Nanobody substitutions against ribosomal protein eS24

The target is eS24, a protein of the small ribosomal subunit, from the archaeal family Methanocorpusculaceae.

Target sequence: MEIKITSNTRNELLSRNELAFTASYDGATPARSDIGAKIAAMQNTPVENLILSPLKGRFGTRAVTGVARIYDTPEALKATEREFLIARGQPKAEKEE

Starting nanobody: ELQLVESGGGLVQAGGSLTVSCAASGFTVRNRAMGWSRQAPGKERELVAMIGSGGETKYADTVEGRFTISRDNAKNTLYLQMNSLKPEDTAMYYCVASGIRRIDGFPISELYWGQGTQVTVSG

Folding the sequences together gives this model.
Amino acid sequence: MEIKITSNTRNELLSRNELAFTASYDGATPARSDIGAKIAAMQNTPVENLILSPLKGRFGTRAVTGVARIYDTPEALKATEREFLIARGQPKAEKEE
Amino acid sequence: ELQLVESGGGLVQAGGSLTVSCAASGFTVRNRAMGWSRQAPGKERELVAMIGSGGETKYADTVEGRFTISRDNAKNTLYLQMNSLKPEDTAMYYCVASGIRRIDGFPISELYWGQGTQVTVSG
């Protein structure tokens, strides 16, 4: 499995970095935990500071895309992710503006 | 479109007080992570105050105890009350908000900035 980081954006208000990535593989689709662990290792951060977005398959390839949100502390992650989930209020299949 | 417009800056004597305001349009300030950043001449920008989506506040050590961030959801406005001002507080003060932009179908957070309001502390 090969991971390519396509962007890295800092959000100081949320104490996190947001990494867009592509994961390419030859065999079976990797588990989400394996993708997250590899990104955390590449970024020298504990896995407990990282949350993955839902993953999207790329048409015609054995690859998935997603976003990793890497927080400065586990406390920032717990505070923001809970509040973010509450604020969404919609099914995951729907997109917000 | 998302816009932030600061006002209330000016000249004030050391030891004085000033409130700067940030009027938001294109979104509501309610439950939005927002803050105030400042940049003095020749220095890097410094995030001095922030208010989280749940209303929790946080301050830089340089201003803690002197500055208070707040918001008025009815007026859709963010405030920074600055007390006990010092000459080193002289800077351009920017309102900043966390928003969402979609890249390749993924919601990515990013910061939106106002144009700034100048605060000058003499004395």

The site on the target includes a helical stretch (E12, L13, L14), strand residues such as N11, E18, A20 and T65 to V67, and a loop bearing K56. Each chain is numbered sequentially, with no antibody numbering scheme. All structures and binding outcomes here are computed predictions, not laboratory measurements. Each variant is compared with the parent sequence, the best design up to that point.

1. Q: The binder's CDR3 residue D104 only grazes target K56. How does the D104K variant bind compared with the parent sequence? A: It is predicted to bind more weakly, so D104 stays. No reliable pose emerges to show new contacts. Repulsion is a possible cause, since the substitution puts a positive charge near target K56 and R58.

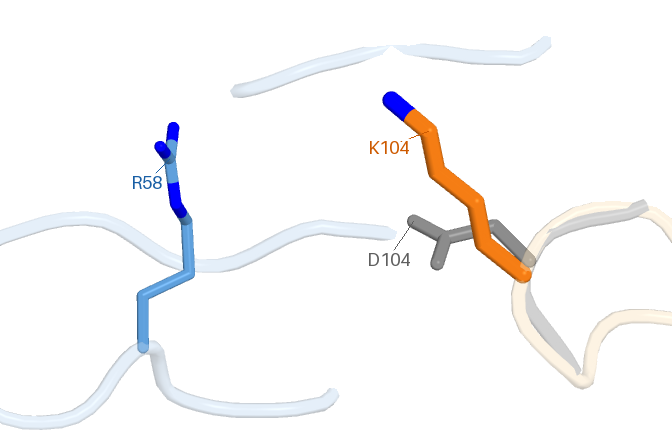
D104K near target R58, with the old side chain in gray, the new one in orange and the target residue in blue. In every panel, a dashed line is a polar contact in that particular model; the text counts only contacts that most of the models share.

2. Q: CDR3 residue F106 lies against target K56, T65, G66 and V67. Is F106H a good idea or a bad one for binding? A: A good idea: predicted affinity rises, and H106 enters the parent sequence. Histidine keeps those contacts and adds hydrogen bonds to T65 and to the backbone of T65 and G66. A smaller, polar ring probably suits the exposed polar groups of this strand.

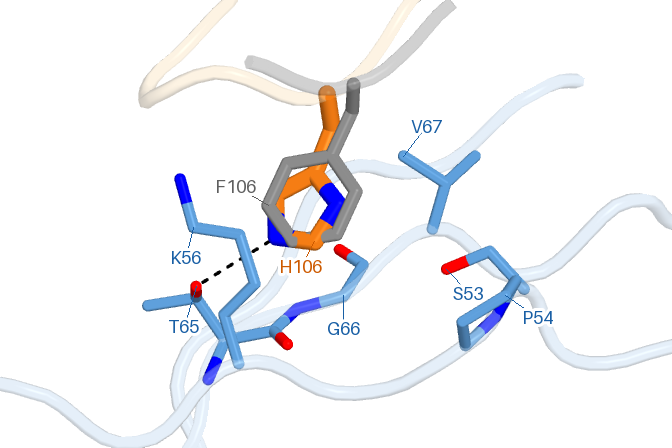
F106H beside target K56, T65, G66 and V67.

3. Q: Binder H106 now rests on that patch, hydrogen-bonded to target T65 and G66. Does H106Y make a better, worse or equivalent binder? A: A worse one, as modelled, and H106 remains. Tyrosine reaches target S53 and keeps the bonds to T65, but bonds to the backbone of K56 in place of G66. Its longer side chain may fit the strand less well.

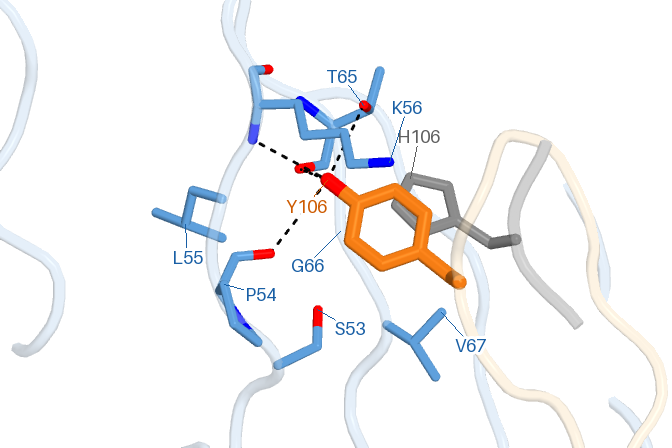
H106Y with target S53, K56 and T65 to V67.

4. Q: I108, in CDR3, touches target T9 and V67. Would I108M tighten or loosen the grip on the target? A: Likely neither; predicted binding is about the same, and the parent sequence keeps I108. Methionine holds on to V67 and trades T9 for target E18 and A20, so the gains and the loss may cancel.

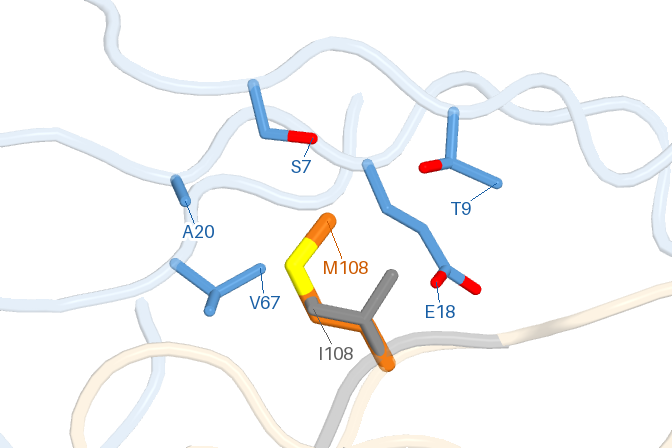
I108M among target T9, E18, A20 and V67.

5. Q: V96, at the base of CDR3, sits against target L13. How does the V96F variant compare with the parent sequence? A: It is predicted to bind far more weakly and is set aside. The variant cannot be placed on the target with confidence. Both side chains are hydrophobic, so the likely trouble is a ring too bulky for the space beside L13.

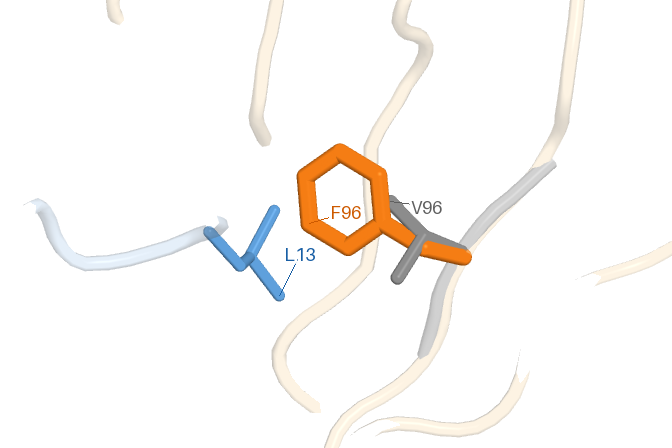
V96F near target L13, with the variant laid onto the parent's pose.

6. Q: Binder I108 still contacts target T9 and V67. Is I108V a good or a bad idea for binding? A: A good one; computed affinity rises, and V108 joins H106 in the parent sequence. Valine touches only V67, while binder I103 gains a contact with target A20. Shortening this side chain may let the CDR3 loop settle more comfortably on the strands.

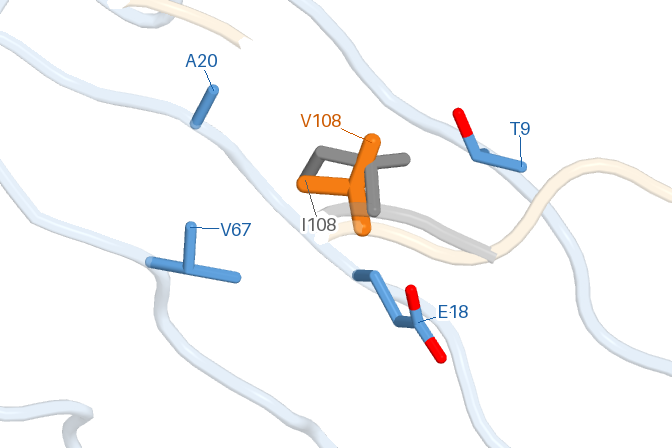
I108V with target T9, E18, A20 and V67.

7. Q: With V108 in place, binder H106 still lies on target K56 and T65 to V67, bonding to T65 and G66. Is the H106Y variant of this parent better, worse or equivalent? A: Far worse in predicted binding, so H106 stays. Tyrosine makes the same local contacts and hydrogen bonds, but the pose shifts. Binder L111 gains target L13, while binder R45 loses its salt bridge to target E12, and binder I103 and V108 leave target A20 and V67. The larger ring seems to fit at the expense of the wider interface.

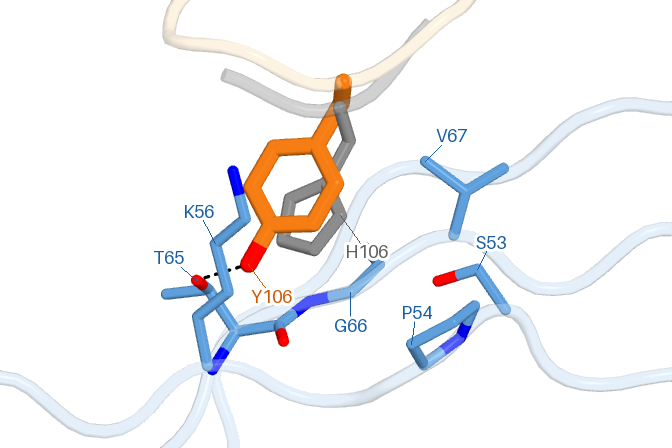
H106Y in the V108 background, beside target K56 and T65 to V67.

8. Q: CDR3 residue L111 leans on target N11. Would L111E tighten or loosen the grip? A: It is expected to loosen it, and L111 is kept. Glutamate touches target N11 and E12 and hydrogen-bonds to the backbone of E12 and L13. Binder V108 and S109 gain contacts with target E18 and R16, respectively, but S109 no longer nestles against N11, and binder R45 loses its salt bridge to E12. An acid beside the acidic E12 may cost more than the new bonds repay.

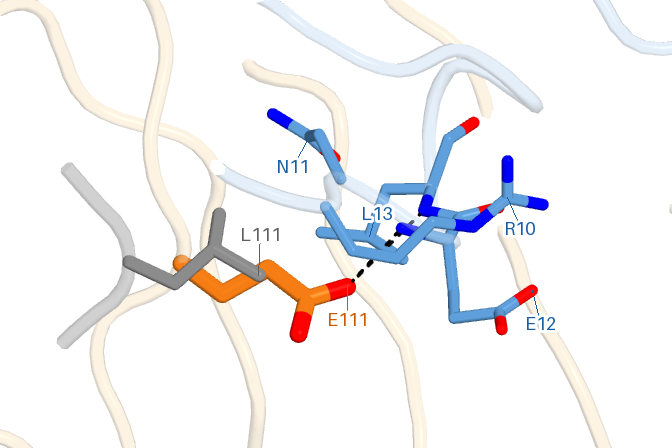
L111E next to target N11, E12 and L13.

9. Q: Binder H106 covers target K56 and T65 to V67, with hydrogen bonds to T65 and G66. Is H106F, alongside V108, a good idea or a bad one? A: A bad idea; predicted binding drops sharply, and histidine stays. Phenylalanine covers the same residues without the hydrogen bonds. As with tyrosine in this parent, binder L111 gains target L13, but the binder's R45 salt bridge and its I103 and V108 contacts disappear. Histidine's size and polarity together appear to keep the loop seated.

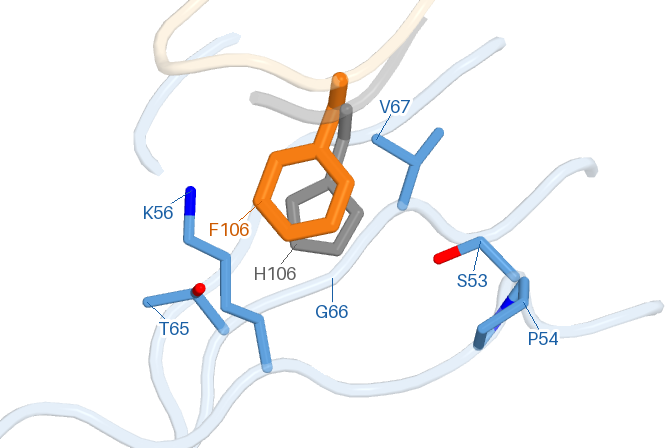
H106F against target K56, T65, G66 and V67.

10. Q: I103, in CDR3, rests on target A20. Does I103L give a better, worse or equivalent binder? A: The prediction is a worse binder, so I103 is retained. Leucine only brushes target S7 and A20. Binder L111 picks up target L13, but the binder loses the R45 salt bridge, the H106 bond to target G66 and the packing of S109 against target N11. Isoleucine's branch near the backbone may supply a shape that its isomer cannot.

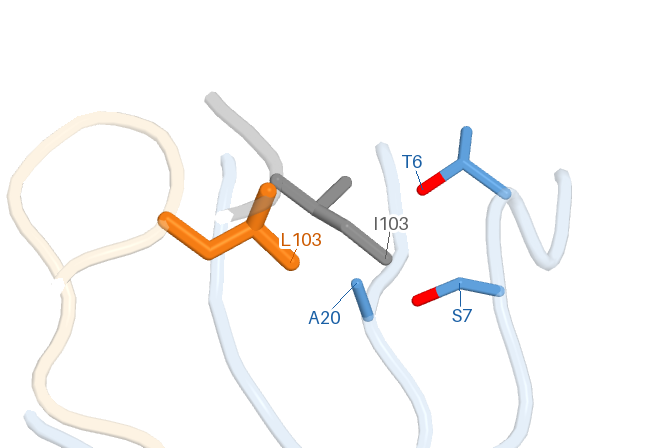
I103L near target T6, S7 and A20.

11. Q: Binder L111 is in contact with target N11. Would L111A make the grip tighter or looser? A: Looser, by prediction, and the parent sequence is unchanged. Alanine still touches N11, and binder V108 and S109 gain target E18 and R16. However, S109 stops packing against N11, and binder E56 comes close to the like-charged target E83. Taken with L111E, this suggests that leucine's nonpolar bulk helps position the loop around N11.

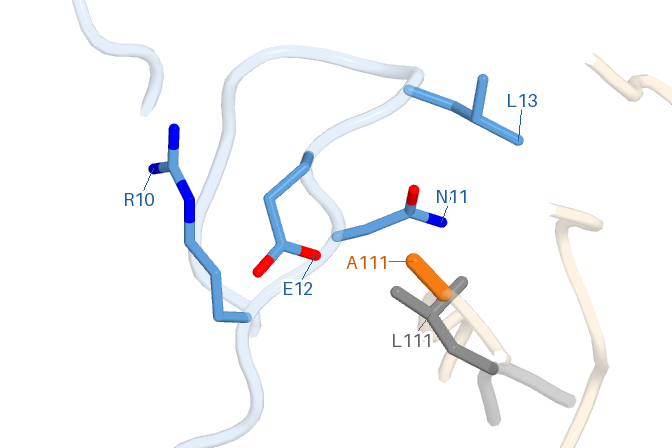
L111A alongside target R10 to L13.

12. Q: A33, in CDR1, scarcely reaches target L13 and L14. How does the A33L variant bind relative to the parent sequence? A: It is predicted to bind more tightly, and L33 is carried forward with H106 and V108. The new side chain presses against both target leucines, and binder R101 gains a hydrogen bond to target S7. Leucine probably fills a hydrophobic gap that alanine leaves open.

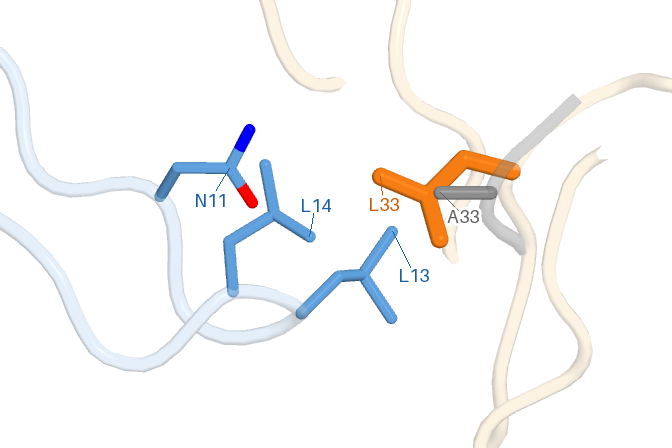
A33L facing target N11, L13 and L14.

13. Q: In this parent, binder D104 touches target T65. Is D104E a good or a bad idea for binding? A: Neither, really. Predicted binding holds about steady, and D104 stays. Glutamate forms a salt bridge with target R58 in place of the T65 contact, apparently an even trade. Unlike lysine, it preserves the negative charge near the target's basic residues.

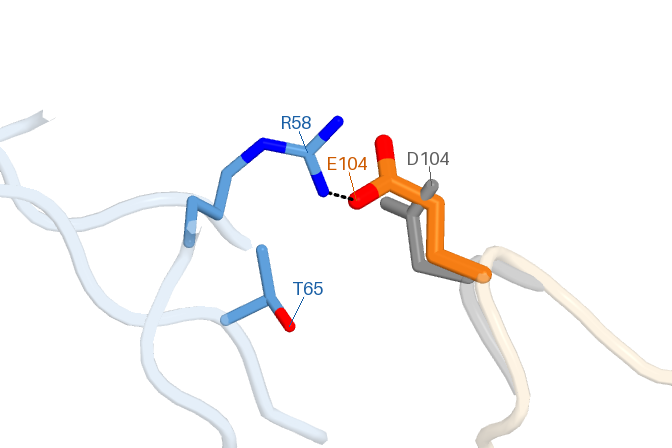
D104E with target R58 and T65.

14. Q: Binder V96 still meets target L13, now together with binder L33. Is the V96M variant better, worse or equivalent? A: It is computed to be a far worse binder, and valine remains. There is no dependable pose from which to read contacts. Since flexible methionine fails as phenylalanine does, the position probably has room only for a compact side chain.

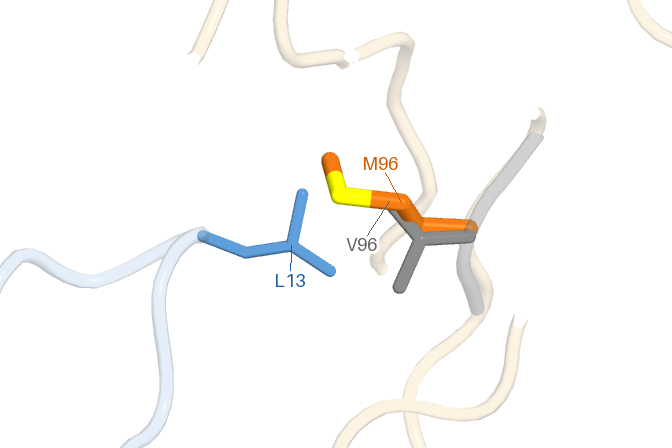
V96M beside target L13, with the variant overlaid on the parent's pose.

15. Q: CDR3 residue S98 hydrogen-bonds to target N11. Would S98Y tighten or loosen the hold on the target? A: It is predicted to loosen it greatly, so S98 is kept. The variant's placement is too uncertain to show why. Tyrosine also carries a hydroxyl, but its ring would plausibly push that group past N11 and crowd the interface.

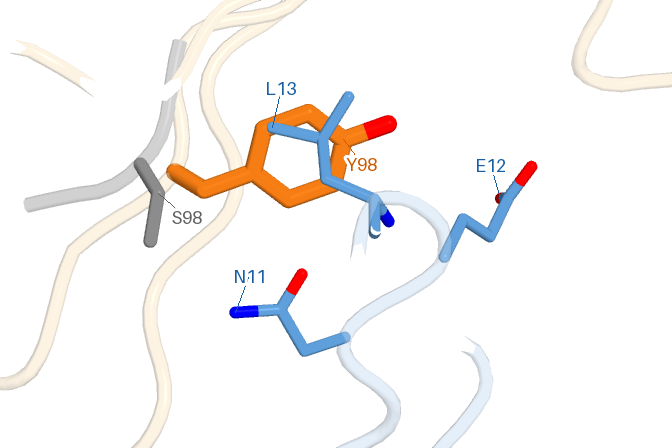
S98Y near target N11, E12 and L13, with the variant laid onto the parent's pose.

16. Q: Binder L33 lies against target L13 and L14. How does the L33I variant bind compared with the parent sequence? A: It is predicted to bind about as well, and L33 stays. Isoleucine contacts the same two leucines, suggesting that hydrophobic bulk matters more here than the position of the branch.

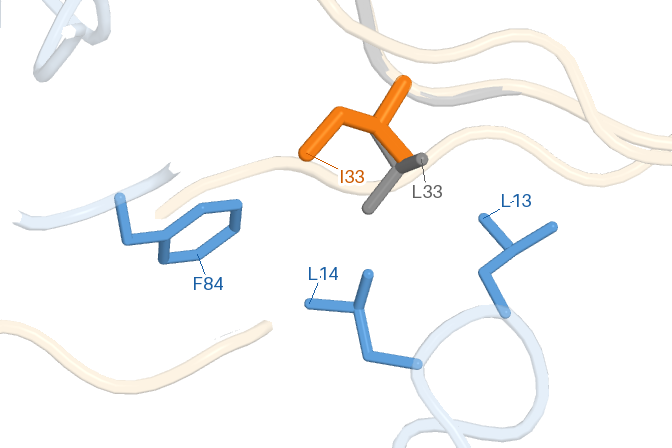
L33I with target L13, L14 and F84, with the parent laid onto the variant's pose.

The best design overall carries A33L, F106H and I108V, and is predicted to bind far better than the starting nanobody.

Final sequence: ELQLVESGGGLVQAGGSLTVSCAASGFTVRNRLMGWSRQAPGKERELVAMIGSGGETKYADTVEGRFTISRDNAKNTLYLQMNSLKPEDTAMYYCVASGIRRIDGHPVSELYWGQGTQVTVSG

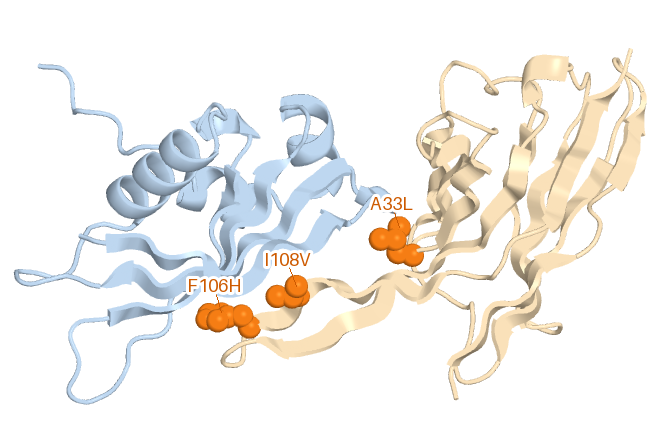
The final complex, with the target in pale blue, the binder in pale orange and the side chains that differ from the start as orange spheres.

At the target's helix, the predictions favor a hydrophobic cluster around L13, formed by binder L33, L47, M50 and V96. Leucine or isoleucine suits position 33, whereas 96 does best as a compact valine. Target N11 takes hydrogen bonds from the binder's small S98 and S109, with L111 alongside. S109 also bonds to target E18, and binder R45 pairs with target E12.

Along the strands, the predictions favor histidine at binder position 106, bonded to target T65 and G66, and isoleucine at 103, against target A20. Either acidic residue serves at 104. Valine is preferred at 108, perhaps for its effect on the loop, since it is not among the final design's main contacts. The binder substitutions they advise against are larger side chains at 96, tyrosine at 98, leucine at 103, lysine at 104, phenylalanine or tyrosine at 106, and alanine or glutamate at 111.